# Fitting a minibinder to a helical protein surface

How can a small protein cover exposed nonpolar side chains while also satisfying the charged and polar groups around them? That is the problem posed by a mostly helical site on the formylmethanofuran dehydrogenase subunit E domain-containing protein of Candidatus Lokiarchaeota archaeon.

Target sequence: MKCDLDKEFLNNAIEFHGHLGPYLVLGLKMGSFAKNYIEPKSYKDISAELLINPLETPESCIIDGIQFSSSCTTGKRNLKINLKDSKGIEATFKGNNREIHIKVKDMALGVIKHNLSDHHHSHHSHGTTEDVARDILSKDVEALFEYDKKQ

Starting binder, 68 residues: RKTLREFFEENPDLDPGFLDWMREVWERAGGEDEEDAEEAYADYFEFDDYREFMQWYDLFRRYKRRRR

All structures and binding changes here come from computation, with nothing measured at the bench. Each mutant is made from the best design so far and compared with it.

## Helix 2

Problem: How would p.Ala29Met change the binder's engagement with the target?

Solution: It is predicted to strengthen engagement and is carried forward. Ala29, in binder helix 2, only grazes target Asp106 and Gly110, whereas methionine packs against both. The longer side chain plausibly fills space left open by glycine.

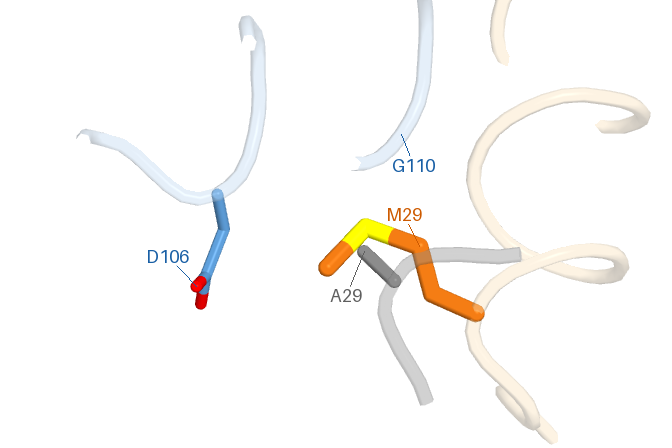
The p.Ala29Met mutation, with the old side chain gray, the new one orange, and target Asp106 and Gly110 blue. The close-ups each come from a single predicted structure, whose polar contacts are dashed; the text goes by what most predictions agree on, which may be fewer bonds.

Problem: If the budget covers only improved binders, does p.Met22Tyr qualify?

Solution: It doesn't; predicted binding drops sharply. Binder Met22 rests against target Met107, but the tyrosine mutant cannot be placed reliably on the target. A rigid ring may not fit where a flexible chain does.

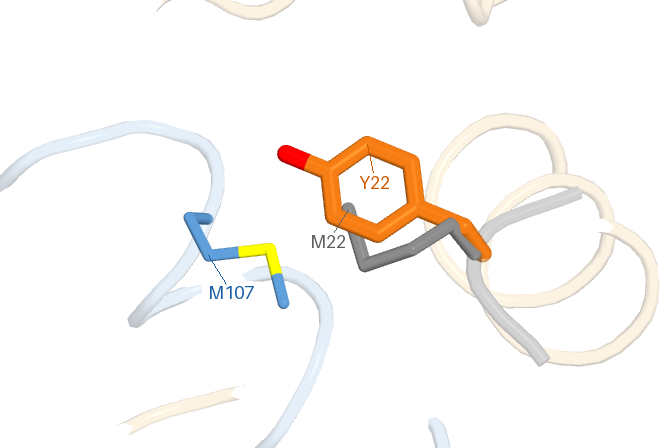
The p.Met22Tyr mutation beside target Met107.

Problem: Is p.Arg28Asp affinity-enhancing, affinity-reducing or neutral?

Solution: It is modelled as affinity-enhancing and is kept. Binder Arg28 lies against target Lys113, His114 and Ser117. Aspartate makes a backbone hydrogen bond to Lys113 and both touches and hydrogen-bonds to His114, which loses its bond to binder Glu24. Replacing a positive charge near a lysine may also help.

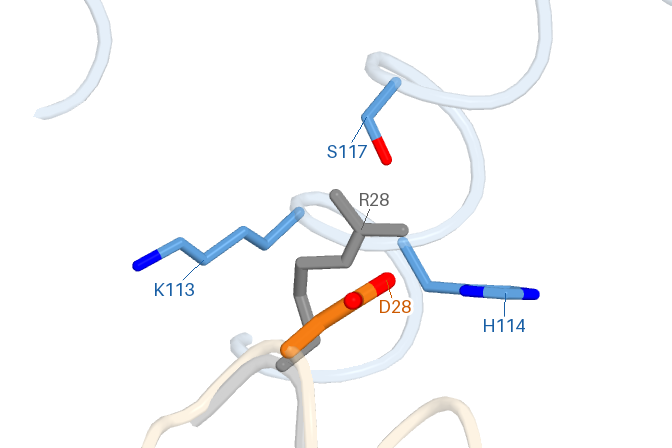
The p.Arg28Asp mutation with target Lys113, His114 and Ser117.

Problem: Does p.Trp21Phe make a better or a worse binder?

Solution: Neither; predicted binding stays comparable, and the mutation is not adopted. Either ring packs against target Val111 and His114, suggesting that the smaller aromatic suffices.

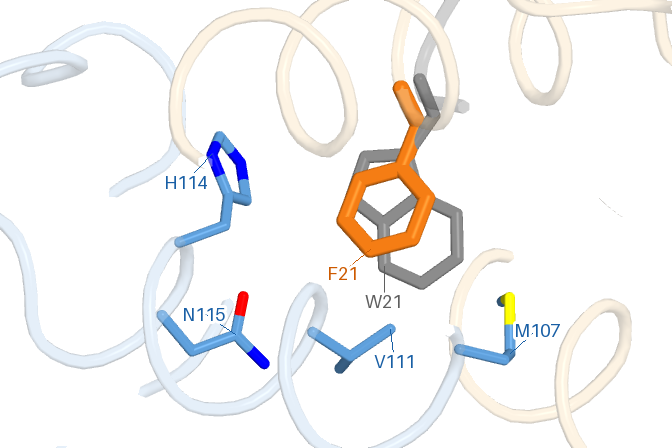
The p.Trp21Phe mutation with target Val111 and His114.

## Helix 4 and the chain ends

Problem: Is p.Arg67His likely to make the binder stickier?

Solution: No, expected binding is about the same, so arginine stays. Neither residue holds a lasting target contact from this end of binder helix 4.

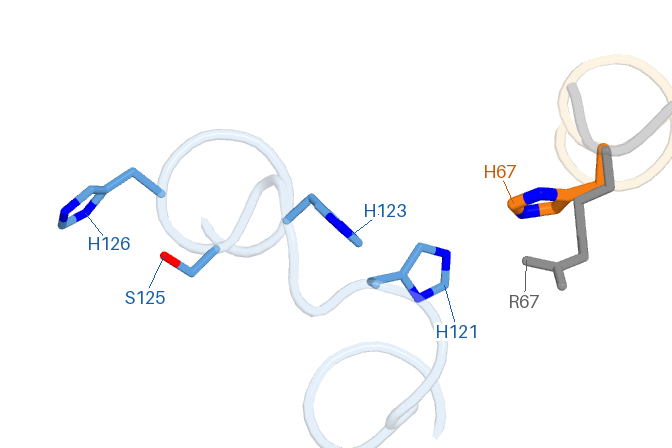
The p.Arg67His mutation with target His121, His123 and His126.

Problem: How would p.Arg1Glu/p.Glu24Arg/p.Glu52Tyr/p.Arg66Lys change engagement?

Solution: It greatly weakens predicted engagement. In helix 4, binder Glu52 pairs with target Lys105 and touches Ala143; tyrosine instead lies against target Glu142. Binder position 1 loses its salt bridge to target Glu146, position 24 still touches target His114, and the new Lys66 pairs with target Asp131.

The binder also shifts. Its Trp56 gains a hydrogen bond to the target Ala143 backbone, but its Trp21, Phe47 and Asp48 lose contacts with target His114, Met107 and Lys105, respectively. Lost charge pairing at Lys105 may matter, though no mutation is isolated.

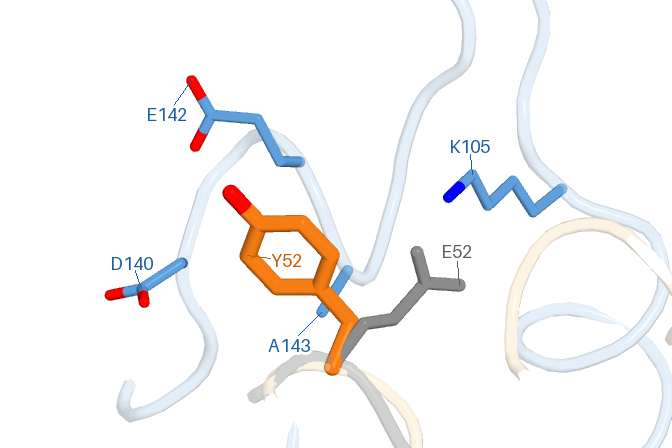
The p.Glu52Tyr mutation with target Lys105, Glu142 and Ala143.

Problem: Does p.Arg67Lys qualify as an improvement worth paying for?

Solution: It doesn't; computed binding is flat. Lysine preserves the charge and, like arginine, finds no stable partner on the target.

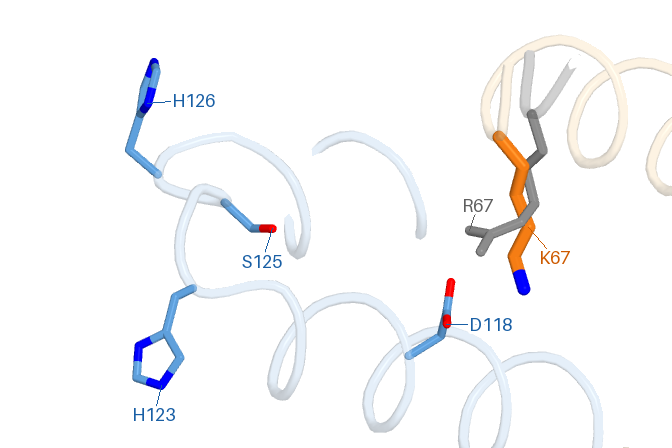
The p.Arg67Lys mutation with target Asp118, His123 and His126.

Problem: How would you classify the effect of p.Arg1His/p.Glu24Leu/p.Gln55Asp/p.Arg66Ser on affinity?

Solution: Strongly affinity-reducing, by prediction. Binder Gln55, in helix 4, packs against target Lys139 and Asp140 and hydrogen-bonds to the latter's side chain and backbone. Aspartate abandons Asp140, forming salt bridges with target Lys2 and Lys139 and a backbone hydrogen bond to Lys139.

Binder position 1 loses target Glu146, position 24 keeps target His114, and position 66 remains unengaged. The new bridges may be poor compensation for glutamine's bonds, but the other mutations could contribute.

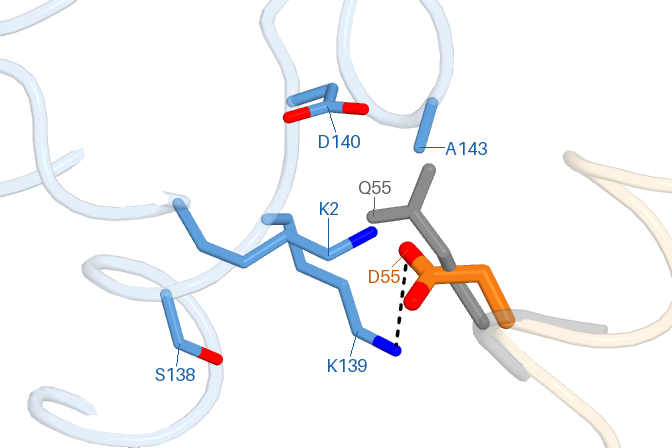
The p.Gln55Asp mutation with target Lys2, Lys139 and Asp140.

## Helices 2 and 3 and the adjoining loop

Problem: Does p.Asp28Lys/p.Tyr44Glu/p.Asp48Ser/p.Arg67Asn give a better or a worse binder?

Solution: A far worse binder is predicted. Binder Lys28 still touches target His114 but trades aspartate's hydrogen bonds for one to target Ser117. In helix 3, position 44 loses target Asp106, while loop position 48 goes from pairing with target Lys105 to merely brushing it. Position 67 stays free.

Binder Glu24 regains its bond to target His114 and binder Met29 reaches target Leu109, apparently without offsetting the combined losses.

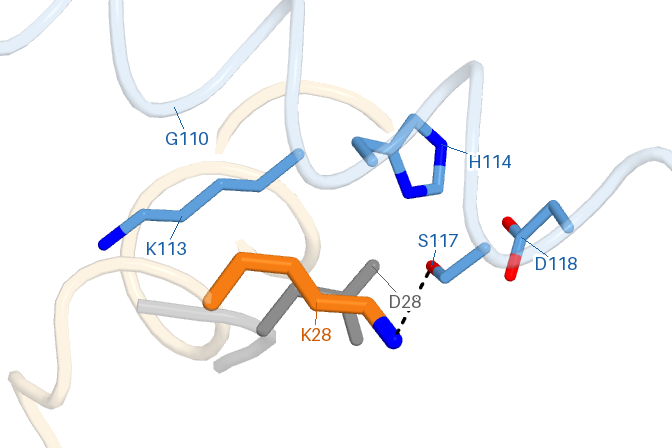
The p.Asp28Lys mutation with target Lys113, His114 and Ser117.

Problem: Is p.Tyr44Asn likely to make the binder stickier?

Solution: No, it is expected to be much less sticky. Binder Tyr44 packs against and hydrogen-bonds to target Asp106, while asparagine makes no lasting contact. Its amide can form hydrogen bonds but probably lacks the reach.

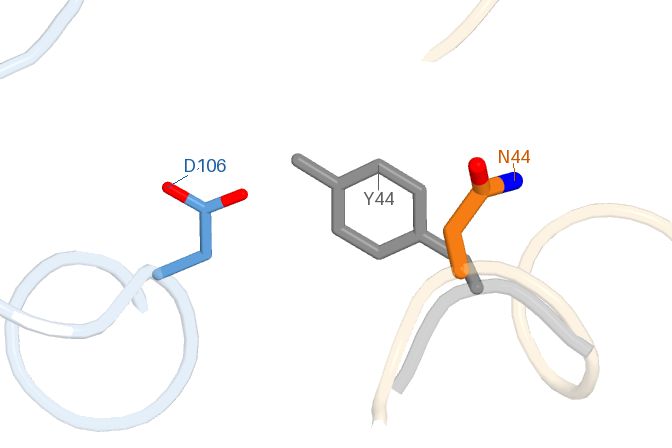
The p.Tyr44Asn mutation with target Asp106.

Problem: What does p.Asp28Phe do to engagement?

Solution: It weakens modelled engagement severely. The ring lies against target His114 and Ser117, but the hydrogen bonds to target Lys113 and His114 disappear. Binder Arg66 gains a salt bridge to target Asp135, and binder Arg67 touches target His124. The decline despite those gains suggests that position 28 depends more on polar bonding than on bulk.

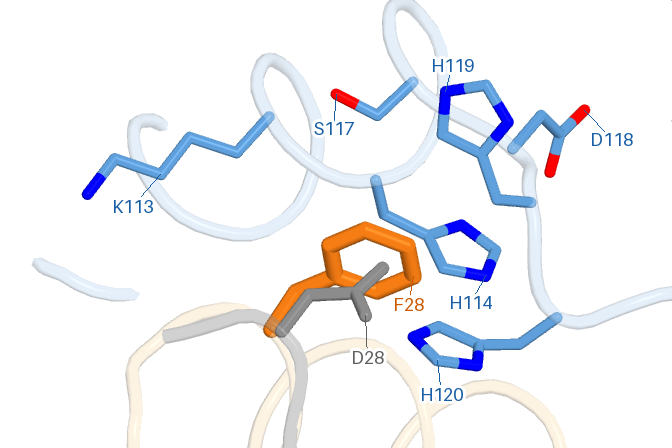
The p.Asp28Phe mutation with target Lys113, His114 and Ser117.

Problem: With funds only for improvements, does p.Arg1His/p.Val25Leu/p.Phe45Tyr/p.Leu59Val qualify?

Solution: It doesn't; predicted binding falls steeply. Binder position 1 loses target Glu146, but the others keep their target partners: Gly110, Val111 and His114 for position 25, Met107 for 45, and Asp135 for 59.

Nearby, binder Trp21 leaves target Val111, binder Met29 exchanges target Asp106 for Leu109 and Lys113, and binder Glu24 bonds to target His114. The larger leucine may disturb its neighbours, though the contacts do not clearly explain so large a drop.

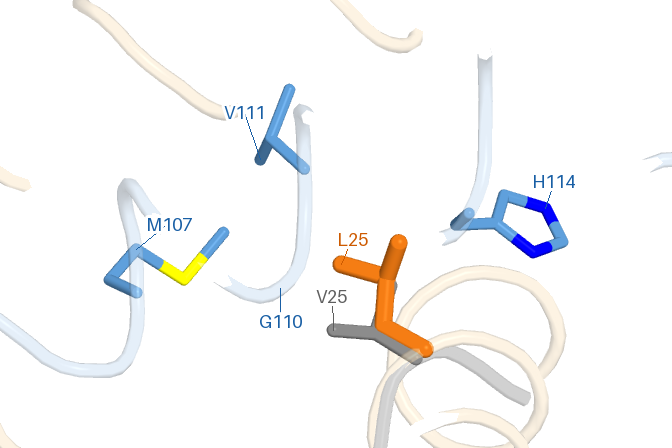
The p.Val25Leu mutation with target Gly110, Val111 and His114.

## The amino terminus

Problem: Is p.Arg1Ser affinity-enhancing, affinity-reducing or neutral?

Solution: Roughly neutral in the prediction, so arginine stays. Serine gives up the salt bridge to target Glu146, which suggests that this loss alone does not explain the earlier combined mutants.

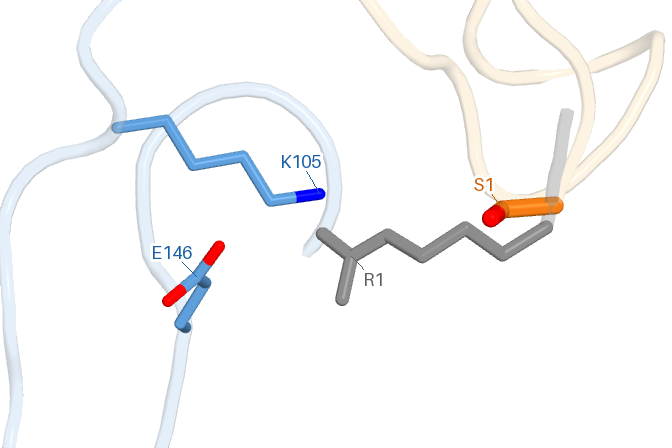
The p.Arg1Ser mutation with target Lys105 and Glu146.

## The central patch and its rim

Problem: Does p.Phe47Ile/p.Glu52Tyr/p.Trp56Met/p.Leu59Tyr make a better or a worse binder?

Solution: A much worse one, as computed. Beforehand, binder Trp56 nestles among target Met107, Ala108, Val111, Lys139, Ala143 and Leu144, while binder Phe47, Glu52 and Leu59 meet target Met107, Lys105 and Asp135, respectively. The mutant has no trustworthy bound arrangement, so its contacts are unknown. Losing the broad tryptophan ring is one plausible cause among several.

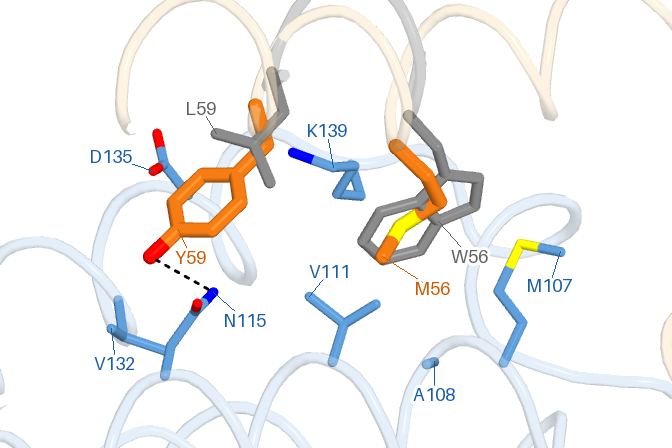
The p.Trp56Met/p.Leu59Tyr mutations with target Met107, Val111, Asp135 and Lys139.

Problem: Is p.Trp21Phe/p.Glu24Asp/p.Leu59Ser/p.Arg67Asn likely to make the binder stickier?

Solution: Yes, it is predicted to be stickier, and all four mutations are carried forward. In helix 4, binder Leu59 only leans on target Asp135, whereas serine hydrogen-bonds to both Asp135 and Lys139. Binder Tyr63 also gains a hydrogen bond to target Asp118.

Binder Phe21 keeps target Val111 and His114, binder Asp24 scarcely reaches that histidine, and position 67 remains free. A hydroxyl plausibly suits the charged rim better than leucine does, but serine is never tested alone.

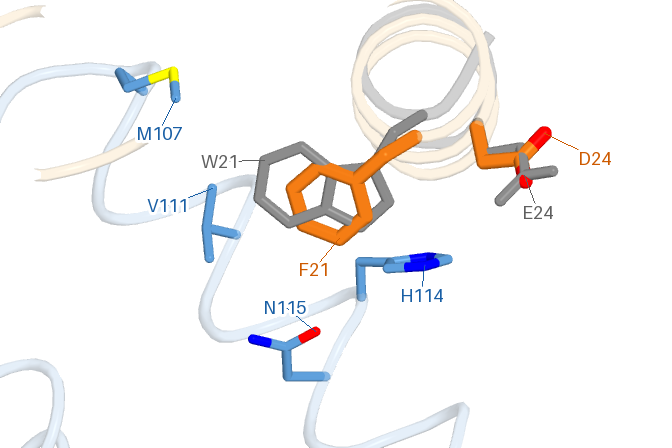
The p.Trp21Phe/p.Glu24Asp mutations with target Val111 and His114.

Problem: How would p.Phe45Leu change engagement?

Solution: It weakens predicted engagement. Binder loop residue Phe45 covers target Met107, a contact that leucine does not hold. Binder Met29 picks up Met107, and binder Asp24 and Asp28 settle against target His114. However, binder Phe21 leaves target Val111, and binder Tyr44 loses its hydrogen bond to target Asp106. The ring may therefore support the surrounding fit.

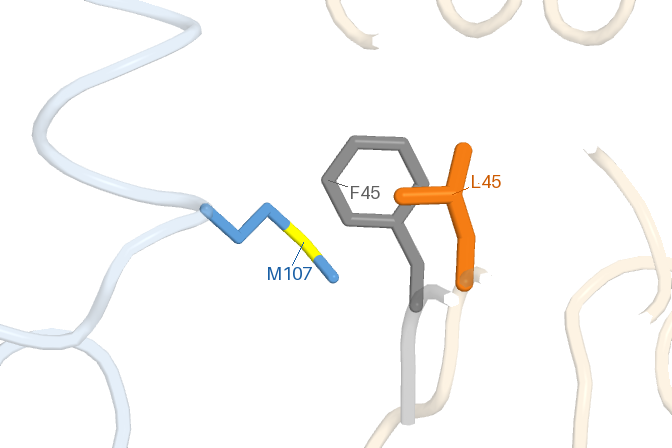
The p.Phe45Leu mutation with target Met107.

Problem: Does p.Gln55Glu earn a place in a budget reserved for improvements?

Solution: It doesn't; computed binding goes down. Glutamate still packs against target Lys139 and Asp140, keeps the bond to the Asp140 backbone and adds a backbone bond to Lys139. However, the hydrogen bond to Asp140's side chain gives way to neighbouring negative charges.

Elsewhere, binder Asp24, Asp28 and Tyr63 gain contacts with target His114, and binder Trp56 loses target Ile136. Both acids tried at position 55 point toward a preference for a neutral hydrogen-bond donor.

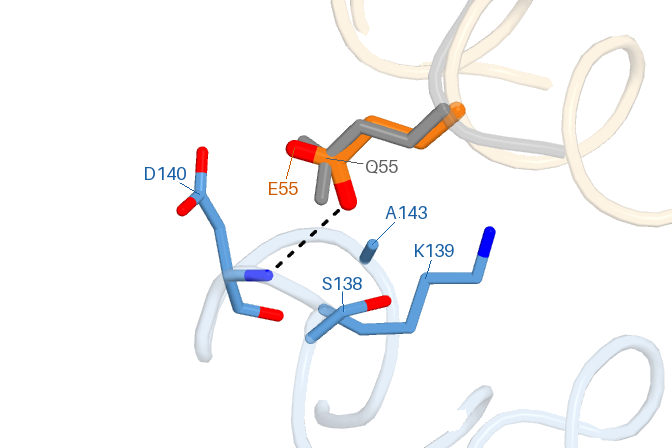
The p.Gln55Glu mutation with target Lys139 and Asp140.

## The whole interface

The overall best design carries p.Trp21Phe/p.Glu24Asp/p.Arg28Asp/p.Ala29Met/p.Leu59Ser/p.Arg67Asn and is predicted to bind far better than the starting binder.

Final sequence: RKTLREFFEENPDLDPGFLDFMRDVWEDMGGEDEEDAEEAYADYFEFDDYREFMQWYDSFRRYKRRNR

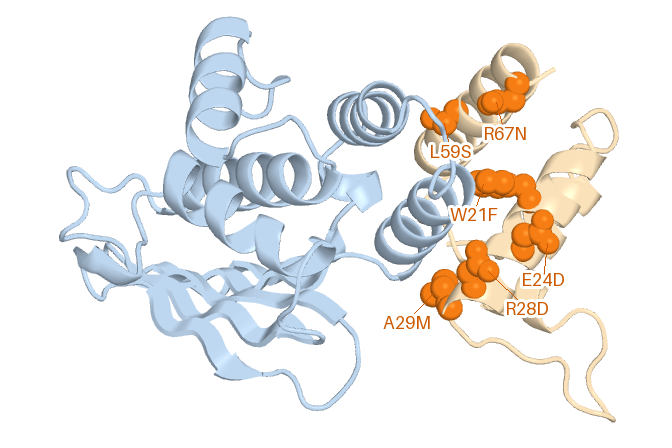
The final complex, with the target pale blue, the binder pale orange and side chains that differ from the start as orange spheres.

The predictions favor a nonpolar cover over target Met107, Gly110 and Val111. The binder supplies it through Met22, Val25, Met29, Phe45, Phe47, Trp56 and either phenylalanine or tryptophan at position 21.

Around that center, they favor matched polar groups: binder Asp28 for target Lys113 and His114, binder Tyr44 for target Asp106, and binder Gln55 for target Asp140. Evidence from combined mutants also supports acids at binder positions 48 and 52 facing target Lys105, and a small hydroxyl at 59 facing target Asp135 and Lys139. Binder positions 1 and 67 appear tolerant.

On the binder, the predictions disfavor tyrosine at 22, arginine or phenylalanine at 28, a short side chain at 44, leucine at 45 and a negative charge at 55.